# A nanobody interface on an Asanoa PRC-barrel domain

A loop glutamate is the most distinctive residue of this site: the starting nanobody forms a salt bridge with its side chain, hydrogen-bonds to its backbone and rests a leucine against it. The target is a PRC-barrel domain protein from Asanoa.

Target sequence: MPTADAPNASDAPDAAPEVTTDPPAIAQVTPGMEVQDATGVPVGLVGAVQQPDTEVRPELPAGPAEFFMANGYLLVDRGEQFENNVYVSGDQVDHISGTGDGTLVTLNVSWDELDRAVD

Starting nanobody: QVQLVESGGGLVQAGGSLRLSCAASGSIFRIYDMGWYRQAPGKQREVVATSLSRRLLYYADSVKGRFTISRDNDKNTVDLQMNNLKPEDTADYYCRALLRGYYGETADYWGQGTQVTVSS

Backbone model:
Amino acid sequence: MPTADAPNASDAPDAAPEVTTDPPAIAQVTPGMEVQDATGVPVGLVGAVQQPDTEVRPELPAGPAEFFMANGYLLVDRGEQFENNVYVSGDQVDHISGTGDGTLVTLNVSWDELDRAVD
Amino acid sequence: QVQLVESGGGLVQAGGSLRLSCAASGSIFRIYDMGWYRQAPGKQREVVATSLSRRLLYYADSVKGRFTISRDNDKNTVDLQMNNLKPEDTADYYCRALLRGYYGETADYWGQGTQVTVSS
Repeated sequence: MPTADAPNASDAPDAAPEVTTDPPAIAQVTPGMEVQDATGVPVGLVGAVQQPDTEVRPELPAGPAEFFMANGYLLVDRGEQFENNVYVSGDQVDHISGTGDGTLVTLNVSWDELDRAVD
Repeated sequence: QVQLVESGGGLVQAGGSLRLSCAASGSIFRIYDMGWYRQAPGKQREVVATSLSRRLLYYADSVKGRFTISRDNDKNTVDLQMNNLKPEDTADYYCRALLRGYYGETADYWGQGTQVTVSS
């Protein structure tokens, strides 16, 4: 199938921030969102997102892989020159801010705690 | 489909400056890993600088401190400010827009290039 669903992140959500967010923050994450760590250091762009209890296994060793599948996870694209993309567990996503193309994912850990890149 | 048009190349004396600009068509410019690459005669093409976002930037060691990449997602442009140019910077400079497969499709576009010549 040549037609991919374009990431819907560019057009959702369009109004005031949601006030009632009982679900984990990862529920609001879509591909293409920018990611920064707890101190504001840029990490990359969301390449893929899996919600909690996913059957999609990340490229991590057994143990860590199951933890990420249970919590949900992001695969964060760092571009071609930084070959080690980064996995972020759902529990490391602190909050989502902004709207539209300015939407920003902020983590609750610093960049150097994310050295779980697949290598 | 994305088209890339470079401008700003030319002849400059060593120590001088040039600013290259790349204008991209298309509504999905923001998610592209944008970059400037160069190829000198007889050499392989090499990365100069890339911008995955306005803040996640890469520079080749040979240009660090002298070149600055910037992108404007509203105008769909990516620029390369080149200062303190040296004869070894002489090359064809190419804009590249790369979309990795994480977004449901892949793409790899190149501009036609712009020539930079730095005279000693």

All structures and effects described here come from prediction, not measurement. Numbering runs sequentially along each chain, without an antibody numbering scheme. Every mutation is in the binder, and each mutant is built from and compared with the running best, initially the starting nanobody.

## The binder loops around target L45 and E80

With I to M at position 31 and L to N at position 52, the predicted grip on the target is far looser. Binder I31 only grazes target G32 and L45, whereas binder L52 lies against target L45, R78 and G79. The mutant cannot be placed reliably; a short, polar asparagine may cover that patch poorly.

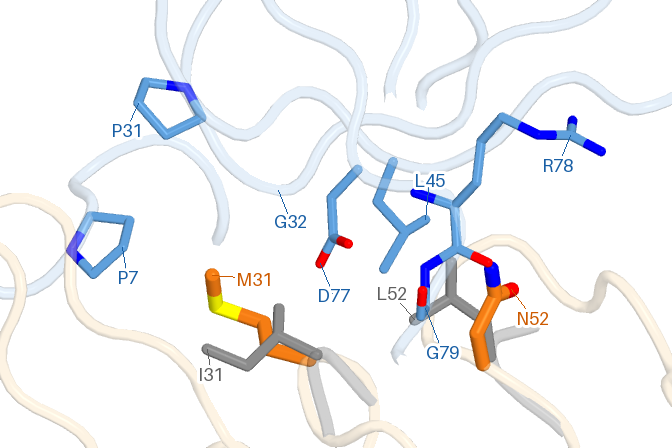
Mutations I31M and L52N overlaid on the earlier pose near target G32, L45, R78 and G79, with old side chains gray, new ones orange and target residues blue. In every panel, a dashed line is a polar contact in that particular model; the text goes by what most predictions agree on, which may be fewer bonds.

Per the model, Y to F at position 58 with R to F at position 96 moves binding sharply downward. The first removes only a hydroxyl from the ring facing target Q81 and F82. The second removes the charge paired with target E80, the likelier cost, although no dependable pose emerges.

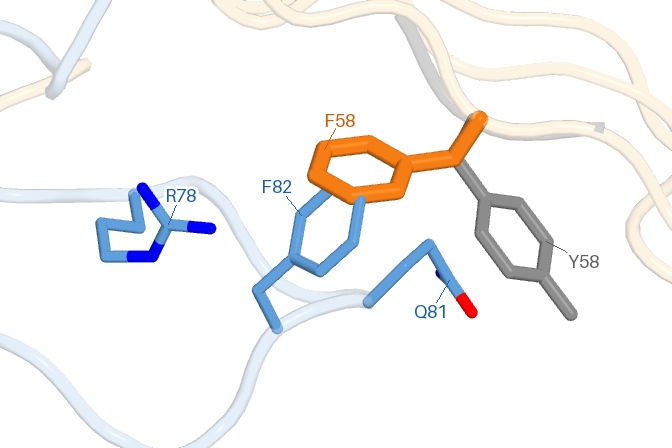
Y58F superimposed on the earlier pose beside target R78, Q81 and F82.

All told, the mutant with I to L at position 31, Y to I at position 58 and G to L at position 104 is predicted to bind more weakly. Binder L31 meets target G32, binder I58 still touches target Q81 and F82, and position 104 remains without a lasting contact. These contacts do not explain the decline.

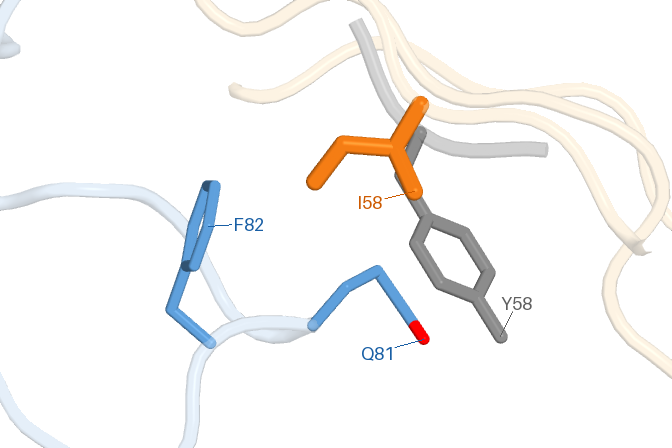
Y58I beside target Q81 and F82.

If R to N at position 96 with Y to F at position 103 is tested, it should come out far behind the running best. Neutral asparagine cannot keep the salt bridge to target E80, and the ring against target G47 loses its hydroxyl. The pose is uncertain, and either change could contribute.

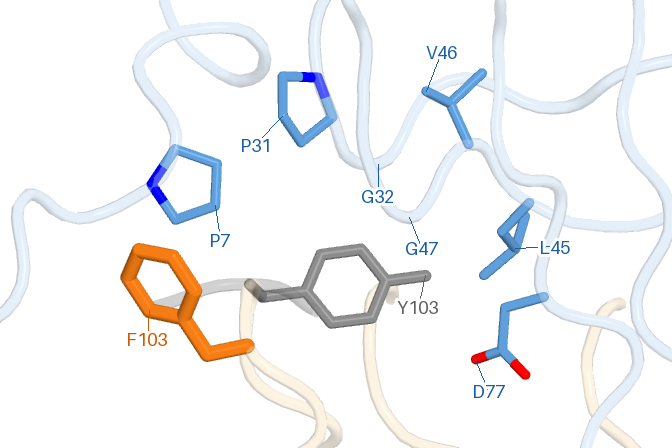
Y103F overlaid on the earlier pose near target L45, V46 and G47.

The modelled grip is much looser with L to V at position 52 and S to N at position 53. Valine may be too short to span target L45, R78 and G79, while asparagine adds bulk where serine merely brushes target E34. No trustworthy structure is available to check this.

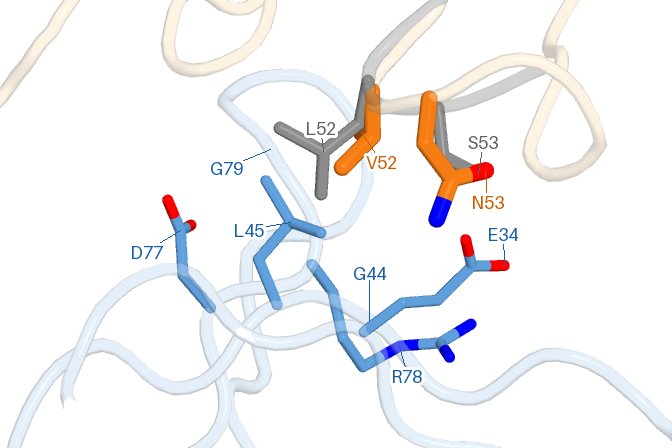
L52V and S53N set onto the earlier pose near target E34, L45, R78 and G79.

After R to I at position 30 and R to K at position 96, computed binding falls steeply. Binder K96 keeps the salt bridge to target E80, and binder Y37 gains a hydrogen bond there. However, isoleucine gives up arginine's bonds to target D101 and the G32 backbone. Binder Y102 also leaves target G47, L75 and D77 for P31, suggesting a displaced CDR3.

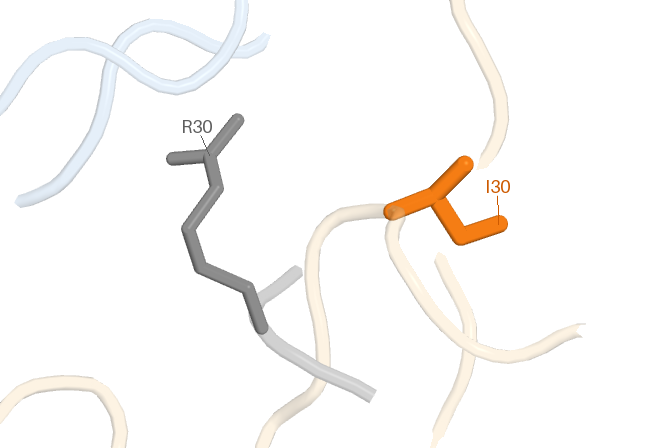
R30I with the old binder laid onto the new pose, where no target residue is near enough to draw.

## CDR3 and the surface around target G47 and D77

The mutant with R to H at position 30, S to T at position 53 and Y to F at position 102 is predicted to bind more strongly. Binder H30 rests against target D101 without the former salt bridge. Binder T53, a methyl group larger than serine, meets target E34 and L45. Binder F102 loses the hydrogen bond to target N85 but stays on target G47, L75 and D77. Closer nonpolar contact may outweigh the lost bonds, and all three mutations are carried forward.

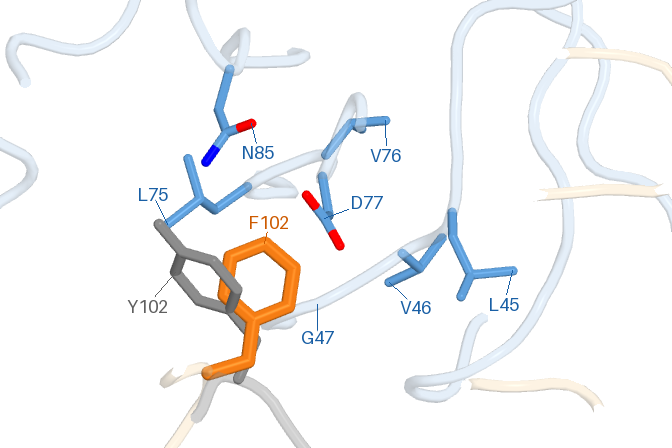
Y102F among target G47, L75, D77 and N85.

A mutant with D to T at position 33, L to D at position 57 and Y to L at position 103 should finish well behind the new running best. Binder D33 hydrogen-bonds to the target E80 backbone, and binder Y103 touches target G47 and A48 and bonds to the V49 backbone. Both are replaced, and a charge appears near target F82. The unresolved pose leaves the cause open.

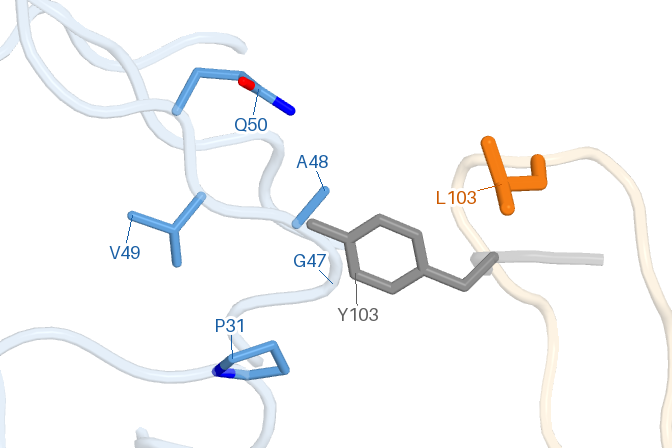
Y103L near target G47, A48 and V49.

With Y to V at position 58 and L to I at position 98, the predicted grip is about unchanged. Binder V58 still meets target Q81 and F82, and binder I98 still meets target E80. The salt bridge from binder R96 disappears, perhaps offset by new contacts such as a hydrogen bond from binder Y37 to target Q81. Neither mutation is kept.

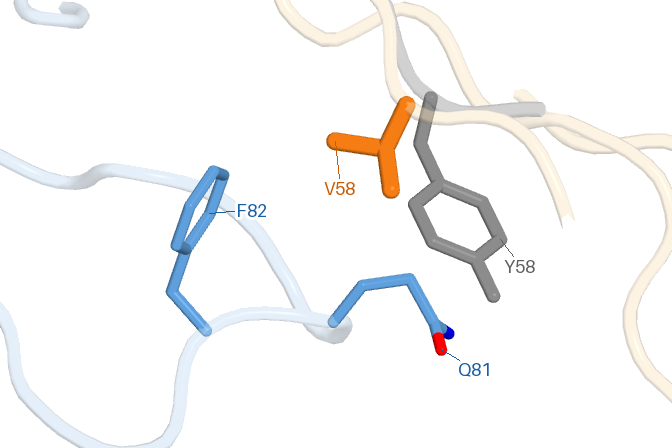
Y58V next to target Q81 and F82.

Per the model, T to R at position 53, L to Y at position 98 and F to L at position 102 together send binding far downward. Larger side chains may crowd target L45 and E80, while leucine lacks the flat ring that covers target G47 and L75. Without a credible pose, these remain inferences.

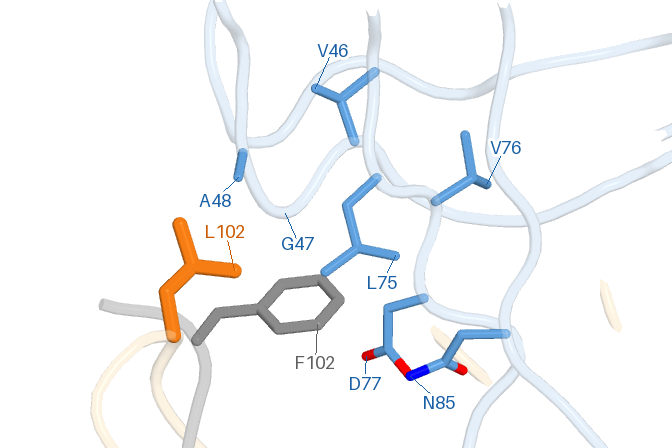
F102L overlaid on the earlier pose near target G47, L75 and D77.

## CDR2 and the edge at target Q36 and P42

Overall, D to H at position 33 with R to S at position 55 gives much weaker predicted binding. Binder H33 trades the target E80 backbone for a hydrogen bond to target D77 and contact with G79. Binder S55 still touches target P42 but loses arginine's hydrogen bonds to target Q36 and the G40 backbone, probably for lack of reach.

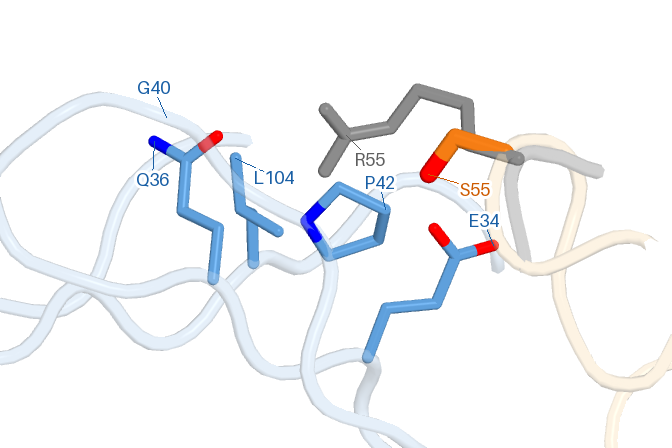
R55S near target E34, Q36, G40 and P42.

If tested, R to N at position 55 with L to T at position 56 should trail the running best by a wide margin. Asparagine is polar but may not reach target Q36 and G40, and threonine offers less nonpolar surface to target R78 and F82. The model finds no convincing placement.

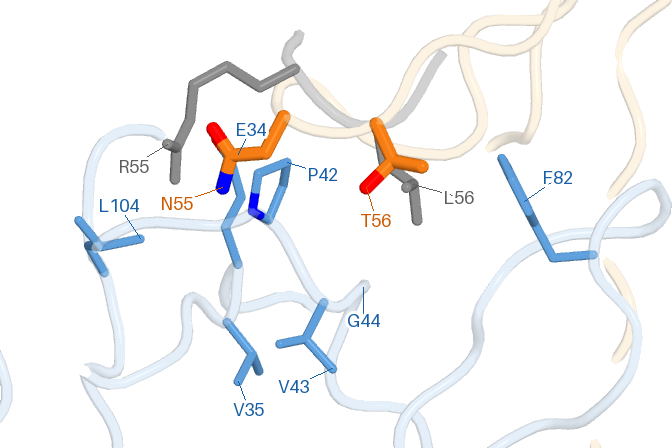
R55N and L56T superimposed on the earlier pose near target E34, P42 and F82.

The computed grip is far looser with R to A at position 55, Y to N at position 58 and R to Y at position 96. The binder adopts a different pose, in which none of these positions holds a stable contact. Losing both arginines may release it from target Q36 and E80 at once.

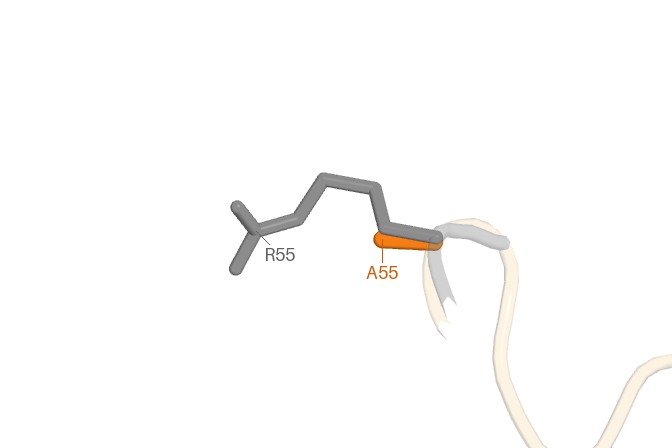
R55A with the old binder placed on the new pose and no target residue within drawing range.

## The loop from target R78 to F82 and its flanks

R to K at position 96 with R to S at position 100 moves modelled binding upward. Binder K96 preserves the salt bridge to target E80. Binder S100 abandons arginine's salt bridge to target D77 and its contacts with G79. Meanwhile, binder Y37 bonds to target E80, binder F102 reaches target A48, and binder Y103 meets target G32. Less bulk may let CDR3 settle better, and both mutations are carried forward.

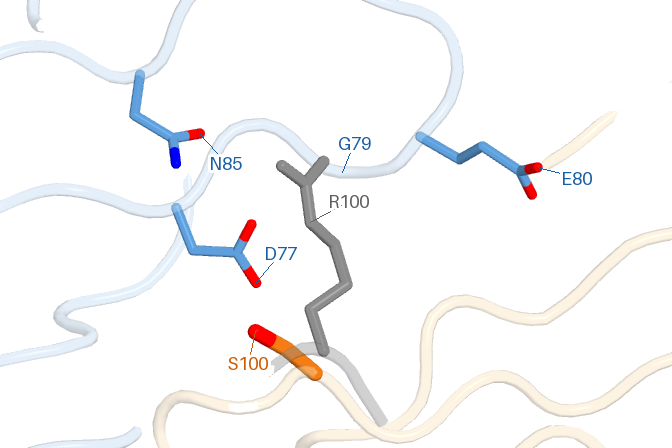
R100S near target D77, G79 and E80.

All told, R to L at position 55, Y to N at position 58 and F to W at position 102 are expected to weaken binding greatly. Binder W102 keeps phenylalanine's contacts. Binder L55 touches target P42 but cannot hydrogen-bond through its side chain, binder N58 loses target Q81, and binder Y37 releases target E80. Those losses are the more apparent explanation.

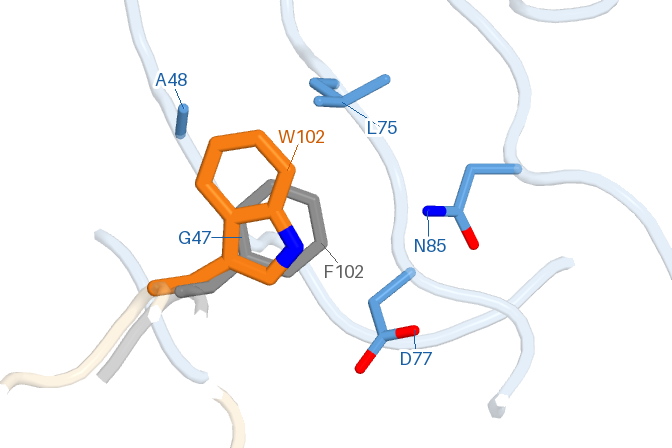
F102W against target G47, A48, L75 and D77.

The mutant with T to S at position 50 and L to F at position 57 should come out far behind the running best. Serine removes a methyl group from the residue facing target Q81, and phenylalanine enlarges one that only skims target F82. No reliable pose results, and these modest contacts hardly explain so large a drop.

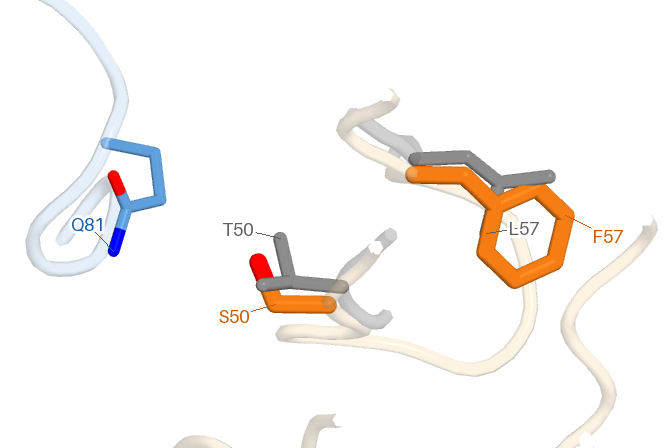
T50S and L57F with target Q81.

With D to Y at position 33, Y to D at position 58 and Y to G at position 103, the predicted grip loosens drastically. The mutations add bulk at the target E80 backbone, put a charge beside target F82 and remove the ring against target P31 and G32. Any could account for the failure to find a definite pose.

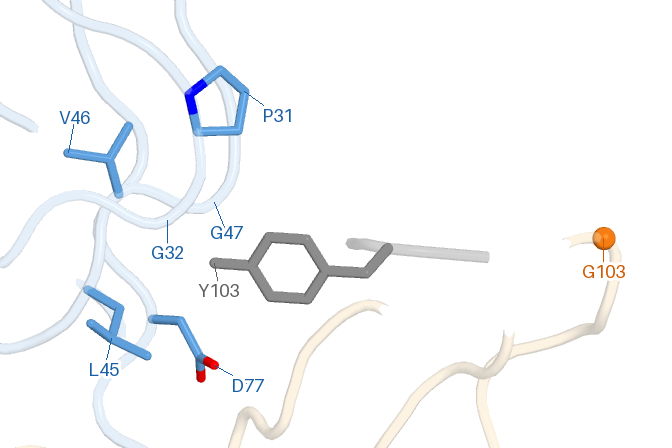
Y103G overlaid on the earlier pose near target P31, G32 and V46.

Per the model, binding rises after L to R at position 52 and Y to F at position 58. Binder R52 retains leucine's contacts with target L45, D77, R78 and G79 and adds a salt bridge to D77, plausibly because its long stem ends in a positive charge. Binder F58 stays on target Q81 and F82, binder S100 gains a hydrogen bond to target D77, and binder Y103 shifts toward target V46. Both mutations are kept, their separate effects unknown.

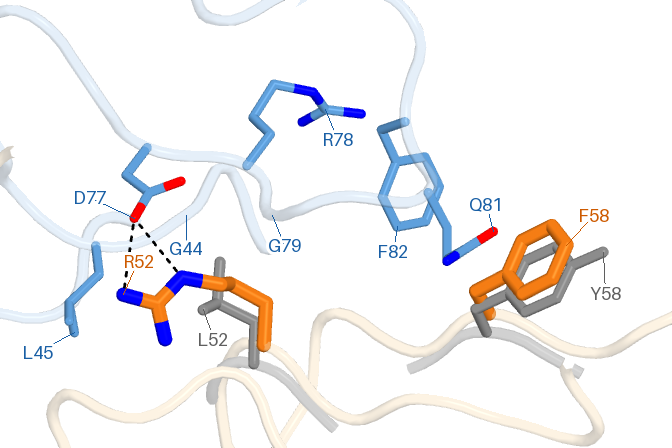
L52R and Y58F near target L45, D77, Q81 and F82.

The mutant with R to G at position 55, L to W at position 56 and L to H at position 98 is predicted to bind far more weakly. The pose shifts: binder G55 loses target E34, Q36, G40 and P42, binder W56 exchanges target F82 for W111, and binder H98 leaves target E80. The missing arginine and the bulky tryptophan may both drive the movement.

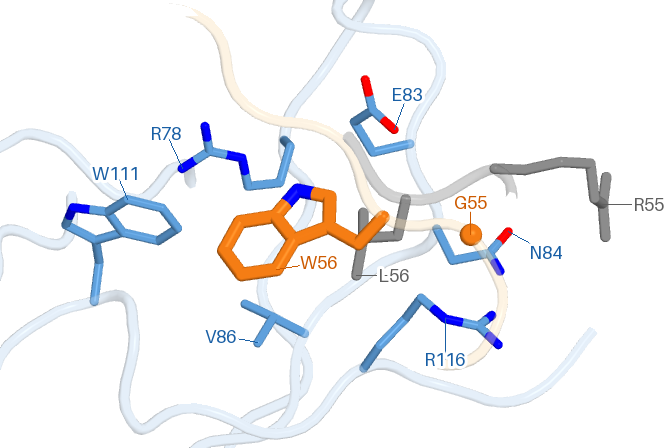
L56W and R55G with the old binder laid onto the new pose, near target R78 and W111.

## What the target wants from a binder

The overall best carries binder H30, R52, T53, F58, K96, S100 and F102. Its predicted binding is far better than that of the starting nanobody, and its interface is modelled with confidence.

Final sequence: QVQLVESGGGLVQAGGSLRLSCAASGSIFHIYDMGWYRQAPGKQREVVATSRTRRLLFYADSVKGRFTISRDNDKNTVDLQMNNLKPEDTADYYCKALLSGFYGETADYWGQGTQVTVSS

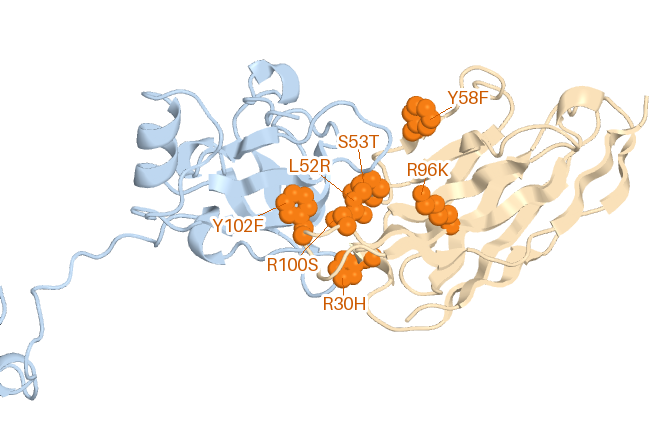
The final complex, with the target pale blue, the binder pale orange and side chains that differ from the start as orange spheres.

The predictions favor well-placed positive charges facing the target's acidic residues: binder R52 at target D77, binder K96 at target E80, and binder R54 and R55 at target E34. Binder R55 also hydrogen-bonds to target Q36 and G40, and every mutant replacing it fares much worse. Not every salt bridge appears necessary, since the arginines at binder positions 30 and 100 are lost in improved designs.

They also favor aromatic rings at binder positions 102 and 103, over the target's L45 to A48 stretch and L75. Nonpolar side chains at binder positions 56 and 58 suit target F82, and threonine at binder position 53 suits target L45. Binder D33, Y37 and L98 complete the hold on target E80.

The changes to avoid, according to the predictions, are a short side chain at binder position 52, a neutral one at 96, asparagine or aspartate at 58, and replacement of binder D33, R55 or Y103. Every mutant combines mutations, so these preferences are inferred from patterns rather than isolated effects.